Scientist: The target is a YdhG-like domain-containing protein from Paenibacillus: MTVKKQSGEEQVATFLSELQHPLKAEIEEVRRIVLEAVPELTEHIKWNAPSFCYAAEDRITFQLQGKGFFRLIFHTGAKAQTRTQSGKLIEDHTGLLEWAADDRAIVKITDLTDVMAKKDKLIDVITKWIEATKQS

The starting minibinder is: RSPEELAREMREFREQMSIFRMFMDAAIRQDSRGLSREEQRQVRRETEAWYRKQGRDQLRAILQ

Predicted starting complex, target first:
């Protein structure tokens, strides 16, 4: 009988240890940036990729499908959210986000130079995204 | 494989496909910026084929 239950952090560590992706180093660096930006985030595997949760709700998820790139998905989960404000969830003064809806956006990453160039902008949008989801 | 495990895997698969679809148009816009109309159609075809292949591969794994 197997009753093994990995913690979310262990799930991500195992996933990354087995990952065969040309941009694995970049993926690992973005993971570090996300956790540095909001240390209260927890992580697990969702939709076959690492995902970051605030208060047990998925908010930022890797999308690893792609040739020569990967993306971060900023979202509010699969479950409907009640919002008291209309319009985009945050004001993105960095220009980093490509919006899919008012509460869903993406960021594309192509190499390590790209990660480093975007680091401060990522920290800004990550921090704002998580803070905004607390108020919804 | 139990019926409960299969149902859970299918539910998660459907969630994943829904999320992929929500972001696919934004991804296509992001990858198409600055390209000709013909090149934009190519980006859409390739992106849709890629996502469809990922869905087929995952479904195959679930049904193994």

Colleague: All structures and binding outcomes here are computed predictions, not laboratory measurements.

Scientist: Is M to D at binder position 22 worth keeping?

Colleague: Yes, predicted binding improves greatly, and this mutant becomes the reference, our running best. In the first helix, M22 only rests against target R104. D22 keeps that contact and adds a salt bridge, so pairing with the positive charge probably explains the gain.

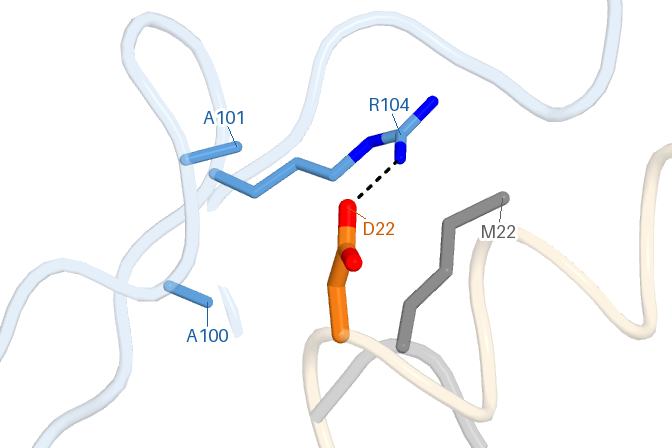
M to D at position 22 beside target A100, A101 and R104, with the old side chain gray, the new orange and target residues blue. Only one of the repeated predictions is pictured each time, with dashes for its possible hydrogen bonds; the description keeps to bonds found in a majority of the models.

Scientist: Is Q to Y at position 16 likely to be harmful?

Colleague: Yes, predicted binding falls. Q16, in the first helix, hydrogen-bonds to target W47. Tyrosine gives that up, though it lies against target K46, W47 and H75 and hydrogen-bonds to target D58. These broader contacts leave the decline unexplained.

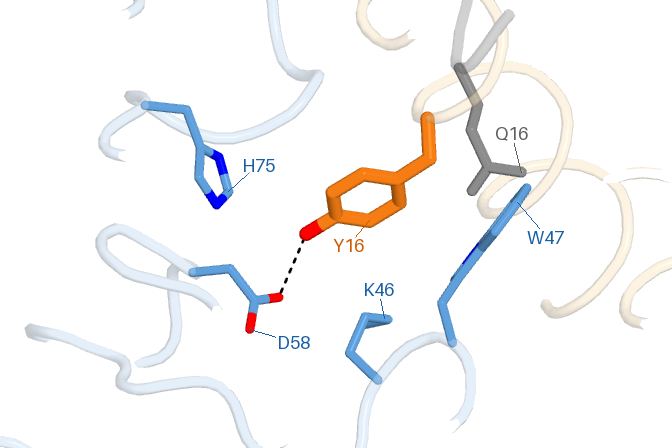
Q to Y at position 16, with target K46, W47, D58 and H75.

Scientist: Do Q to Y at position 30 and T to Q at position 47 damage binding?

Colleague: They do, severely, in the prediction. In the reference, Q30 hydrogen-bonds to target R71 and touches I106 and K108, while second-helix T47 hydrogen-bonds to target Q65. The mutant cannot be placed reliably, and neither replacement can be blamed separately.

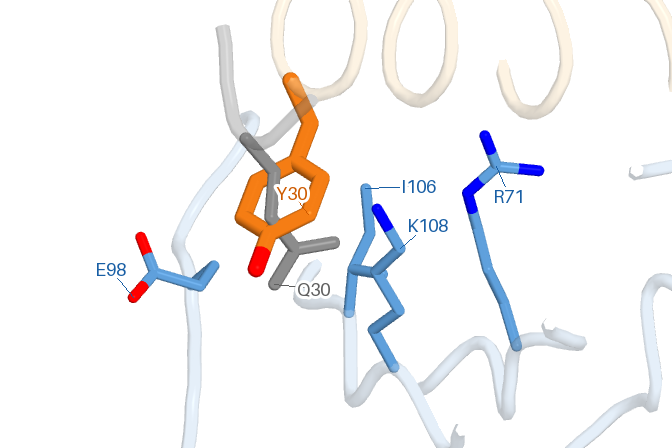
Q to Y at position 30, with target R71, E98, I106 and K108.

Scientist: Does Q to Y at position 58 raise, lower or preserve binding?

Colleague: It lowers predicted binding. The binder's Q58, in the second helix, only grazes target W47, and tyrosine finds no lasting partner. The cost may be indirect, since binder F23 loses target A105 and binder T47 loses its bond to Q65.

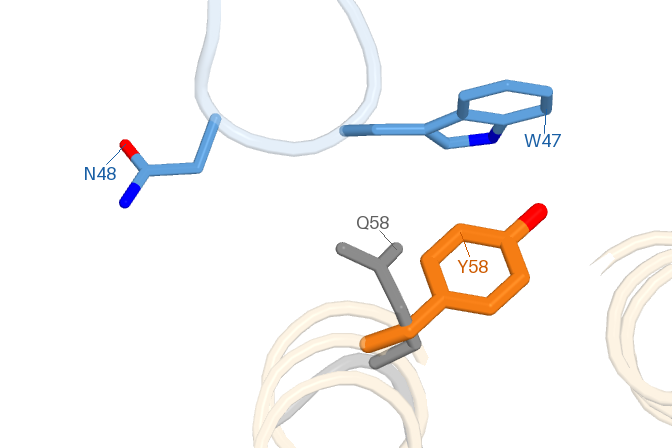
Q to Y at position 58, with target W47 and N48.

Scientist: Would D to Q at position 22 with F to I at position 23 be worth adopting?

Colleague: No, modelled binding declines sharply. Q22 trades the salt bridge to target R104 for a hydrogen bond. F23 spreads across target I73, H75, A100, R104, A105 and I106, whereas isoleucine reaches only I73 and I106. Either loss could contribute.

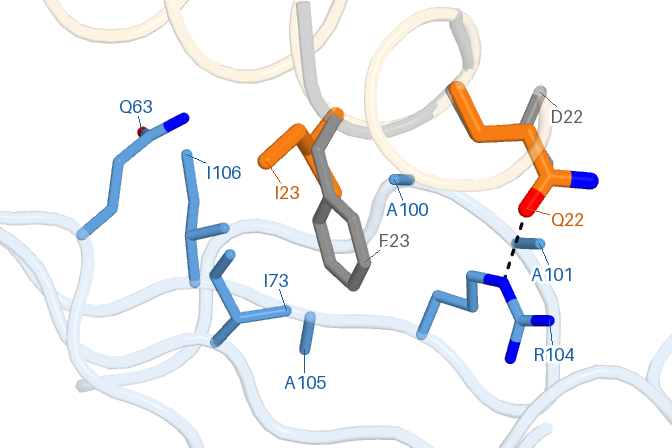
D to Q at position 22 and F to I at position 23, near target I73, R104 and I106.

Scientist: Are Q to E at position 30 and Q to K at position 58 likely to hurt?

Colleague: Yes, the predicted harm is large. E30 turns the hydrogen bond with target R71 into a salt bridge, but sits near the target's negative E98, where repulsion may outweigh the benefit. K58 loses the faint contact with target W47, and its share is unclear.

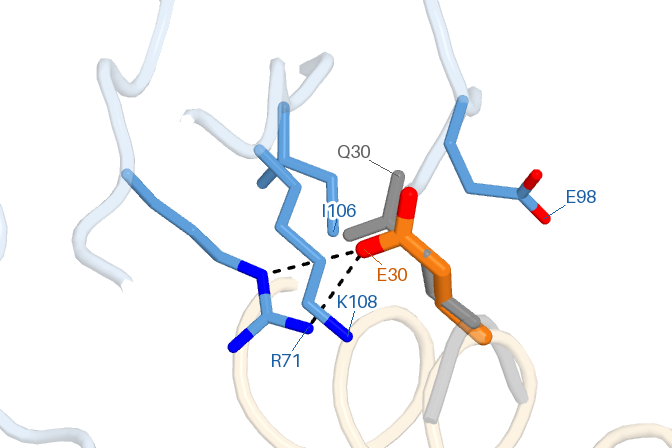
Q to E at position 30, with target R71, E98, I106 and K108.

Scientist: Assess whether D to N at position 31 damages binding.

Colleague: It doesn't; predicted binding is stable, and the reference stays. D31, late in the first helix, forms salt bridges with target R71 and K108. Asparagine hydrogen-bonds to both and touches target F69, which may offset the missing charge.

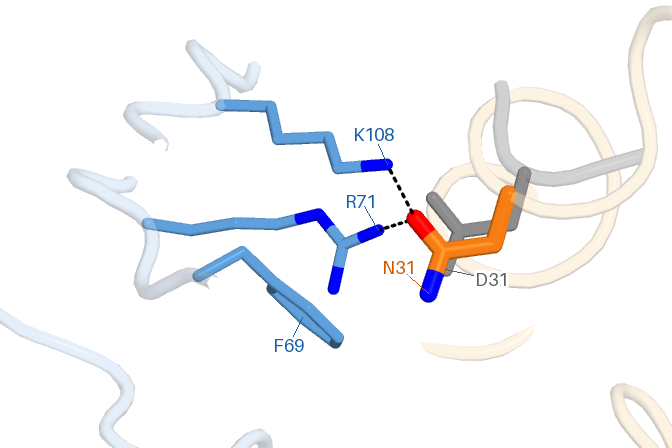
D to N at position 31, with target F69, R71 and K108.

Scientist: Which way does binding move with F to L at position 20 and A to M at position 27?

Colleague: It is predicted to rise, making this the new reference. Both sit in the first helix. L20 rests on target W47 as phenylalanine does. A27 scarcely reaches target R71 and I106, while the longer methionine settles against Q63 and R71. Filling that space plausibly helps, though neither replacement appears alone.

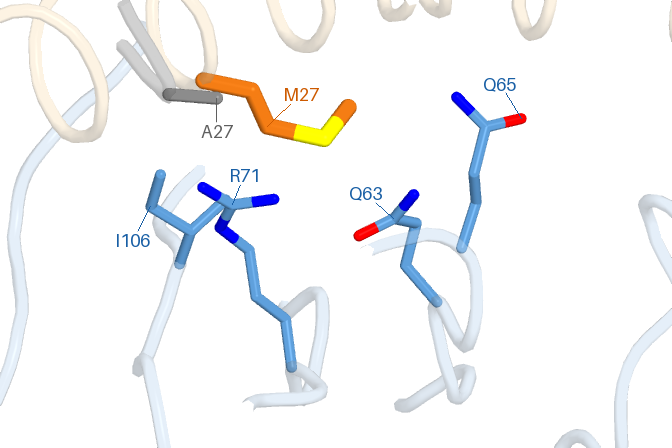
A to M at position 27, with target Q63, Q65, R71 and I106.

Scientist: Are F to D at position 23, M to L at position 27 and R to I at position 29 worth keeping?

Colleague: No, computed binding drops steeply. In the reference, F23 covers the patch around target I73 and I106, M27 meets Q63 and R71, and R29 skims W99 and A100. The mutant has no trustworthy bound arrangement. Placing a charge on that hydrophobic patch is one possible cause.

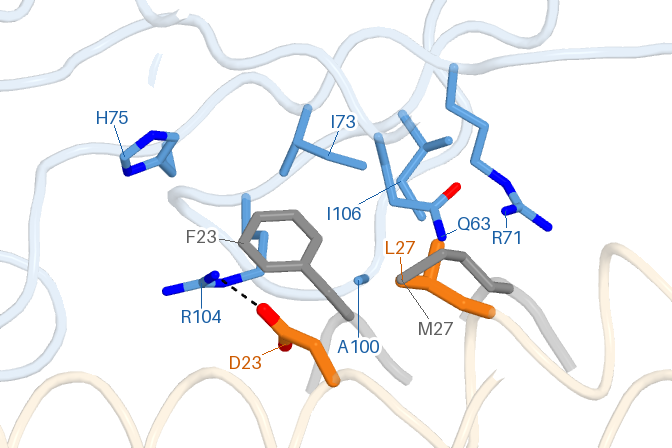
F to D at position 23 and M to L at position 27, near target Q63, R71, I73 and I106.

Scientist: Is E to H at position 15 likely to be harmful?

Colleague: No, it is predicted to be neutral, and E15 stays. This first-helix glutamate brushes the target's A78, K79 and A80. Histidine sits more snugly there and hydrogen-bonds to the K79 backbone, but binder I19 loses target A78 and binder F23 loses W47, perhaps cancelling the gain.

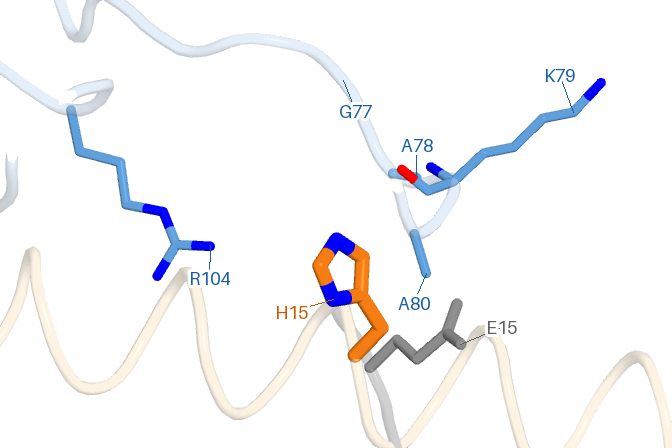
E to H at position 15, near target A78, K79 and A80.

Scientist: Does Q to D at position 16 damage binding?

Colleague: It doesn't; modelled binding holds steady, leaving the reference unchanged. Q16 hydrogen-bonds to target W47 and touches A78. Aspartate instead leans on W47 and forms a salt bridge with target K46, apparently an even exchange.

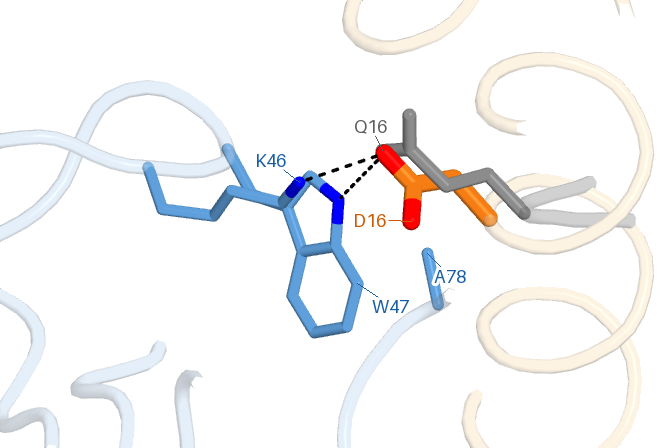
Q to D at position 16, with target K46, W47 and A78.

Scientist: Do K to H at position 53 and Q to R at position 58 raise, lower or preserve binding?

Colleague: They lower it in the prediction. On the second helix, H53 turns a glancing contact with target N48 into a hydrogen bond, while R58 loses the light touch on target W47. Those small changes don't readily explain the result.

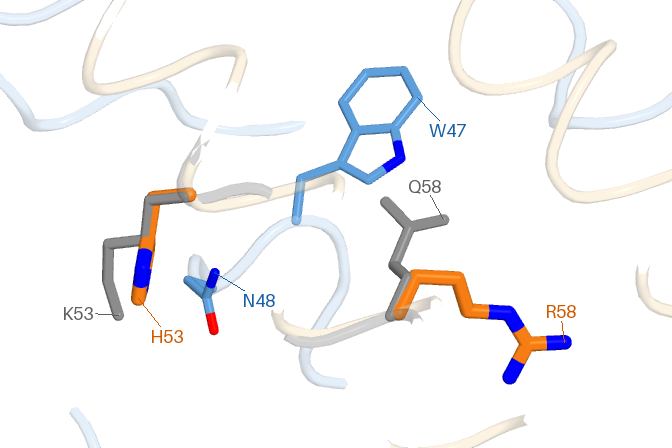
K to H at position 53 and Q to R at position 58, with target W47 and N48.

Scientist: Would F to M at position 23 with Q to W at position 30 be worth keeping?

Colleague: Not especially; predicted binding barely changes. M23 retains only target I73, R104 and A105 from the ring's footprint. W30 gives up hydrogen bonds to target R71 and E98 and hardly engages. A new salt bridge from binder E15 to target R104 may compensate.

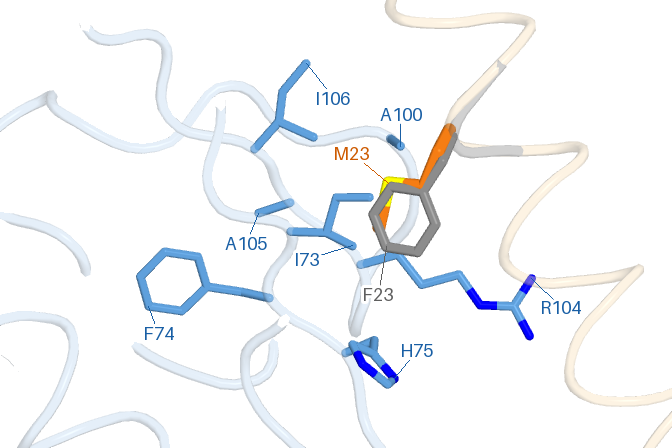
F to M at position 23, near target I73, R104 and A105.

Scientist: Is I to Q at position 19 with Q to W at position 30 likely to hurt?

Colleague: Yes, binding is expected to weaken. First-helix I19 lies against target A78, K79 and R104; glutamine keeps R104 and hydrogen-bonds to the G77 backbone. W30 again lacks glutamine's hydrogen bonds, but here covers target E98, W99, A100 and I106. Since the previous mutant tolerates tryptophan, suspicion falls on Q19, though the contexts differ.

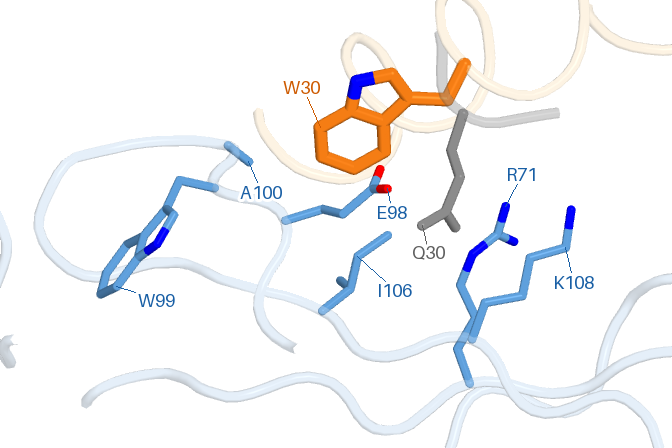
Q to W at position 30, near target E98, W99, A100 and I106.

Scientist: Do Q to D at position 16, F to V at position 23 and A to G at position 49 damage binding?

Colleague: They don't; predicted binding improves, and this becomes the reference. D16 again swaps its hydrogen bond to target W47 for a salt bridge with K46. V23 narrows the ring's footprint to target I73 and I106, while binder E15 gains a salt bridge to R104. Position 49, in the second helix, makes no persistent contact either way. D16 alone is neutral, so the gain seems to need at least one of its companions.

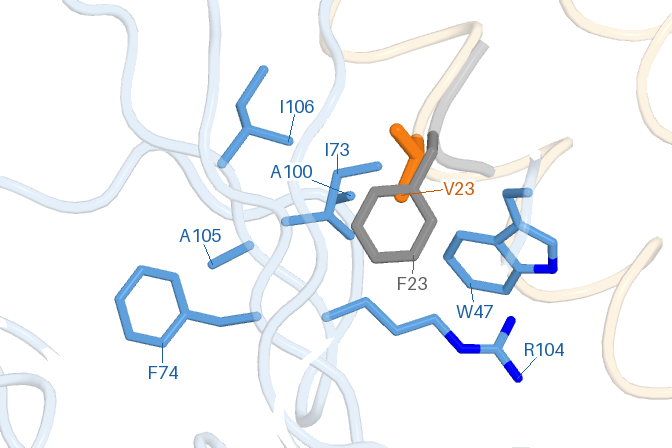
F to V at position 23, near target I73, R104 and I106.

Scientist: Do D to L at position 22, D to Q at position 31 and R to H at position 33 raise, lower or preserve binding?

Colleague: They lower computed binding. Each removes charge pairing: D22 with target R104, D31 with R71 and K108, and the binder's loop residue R33 with E98. L22 merely skims target A100 and A101, Q31 touches F69, and H33 has no stable partner. The lost salt bridges are the likely cause, in unknown proportions.

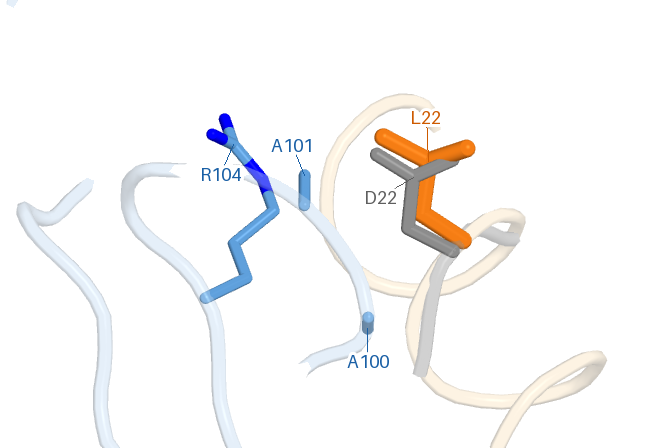
D to L at position 22, with target A100, A101 and R104.

Scientist: Which design ranks best overall?

Colleague: The one carrying D16, L20, D22, V23, M27 and G49, predicted to bind far better than the start, with a confidently modelled interface: RSPEELAREMREFREDMSILRDVMDAMIRQDSRGLSREEQRQVRRETEGWYRKQGRDQLRAILQ

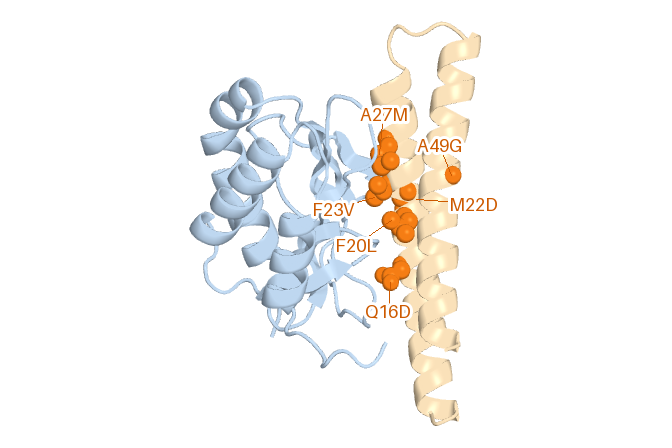
The final complex, with the target pale blue, the binder pale orange and side chains that differ from the start as orange spheres.

Scientist: What does this target want from a binder?

Colleague: Most clearly, the predictions favor aspartate at binder position 22, facing target R104. They also favor a hydrophobic face on the first helix: I19 and L20 against target W47, position 23 against I73 and I106, and M27 against Q63 and R71, though that evidence comes from combined replacements. Position 23 need not be aromatic, since valine serves in the best design.

Around that face, position 16 accepts glutamine or aspartate, and position 31 aspartate or asparagine for target R71 and K108. The best design also keeps Q30 bonded to target R71 and R33 paired with target E98. The predictions disfavor tyrosine at 16 or 58 and, less certainly, acidic residues at 23 or 30, glutamine at 19, positive residues at 58 and removing several salt bridges together.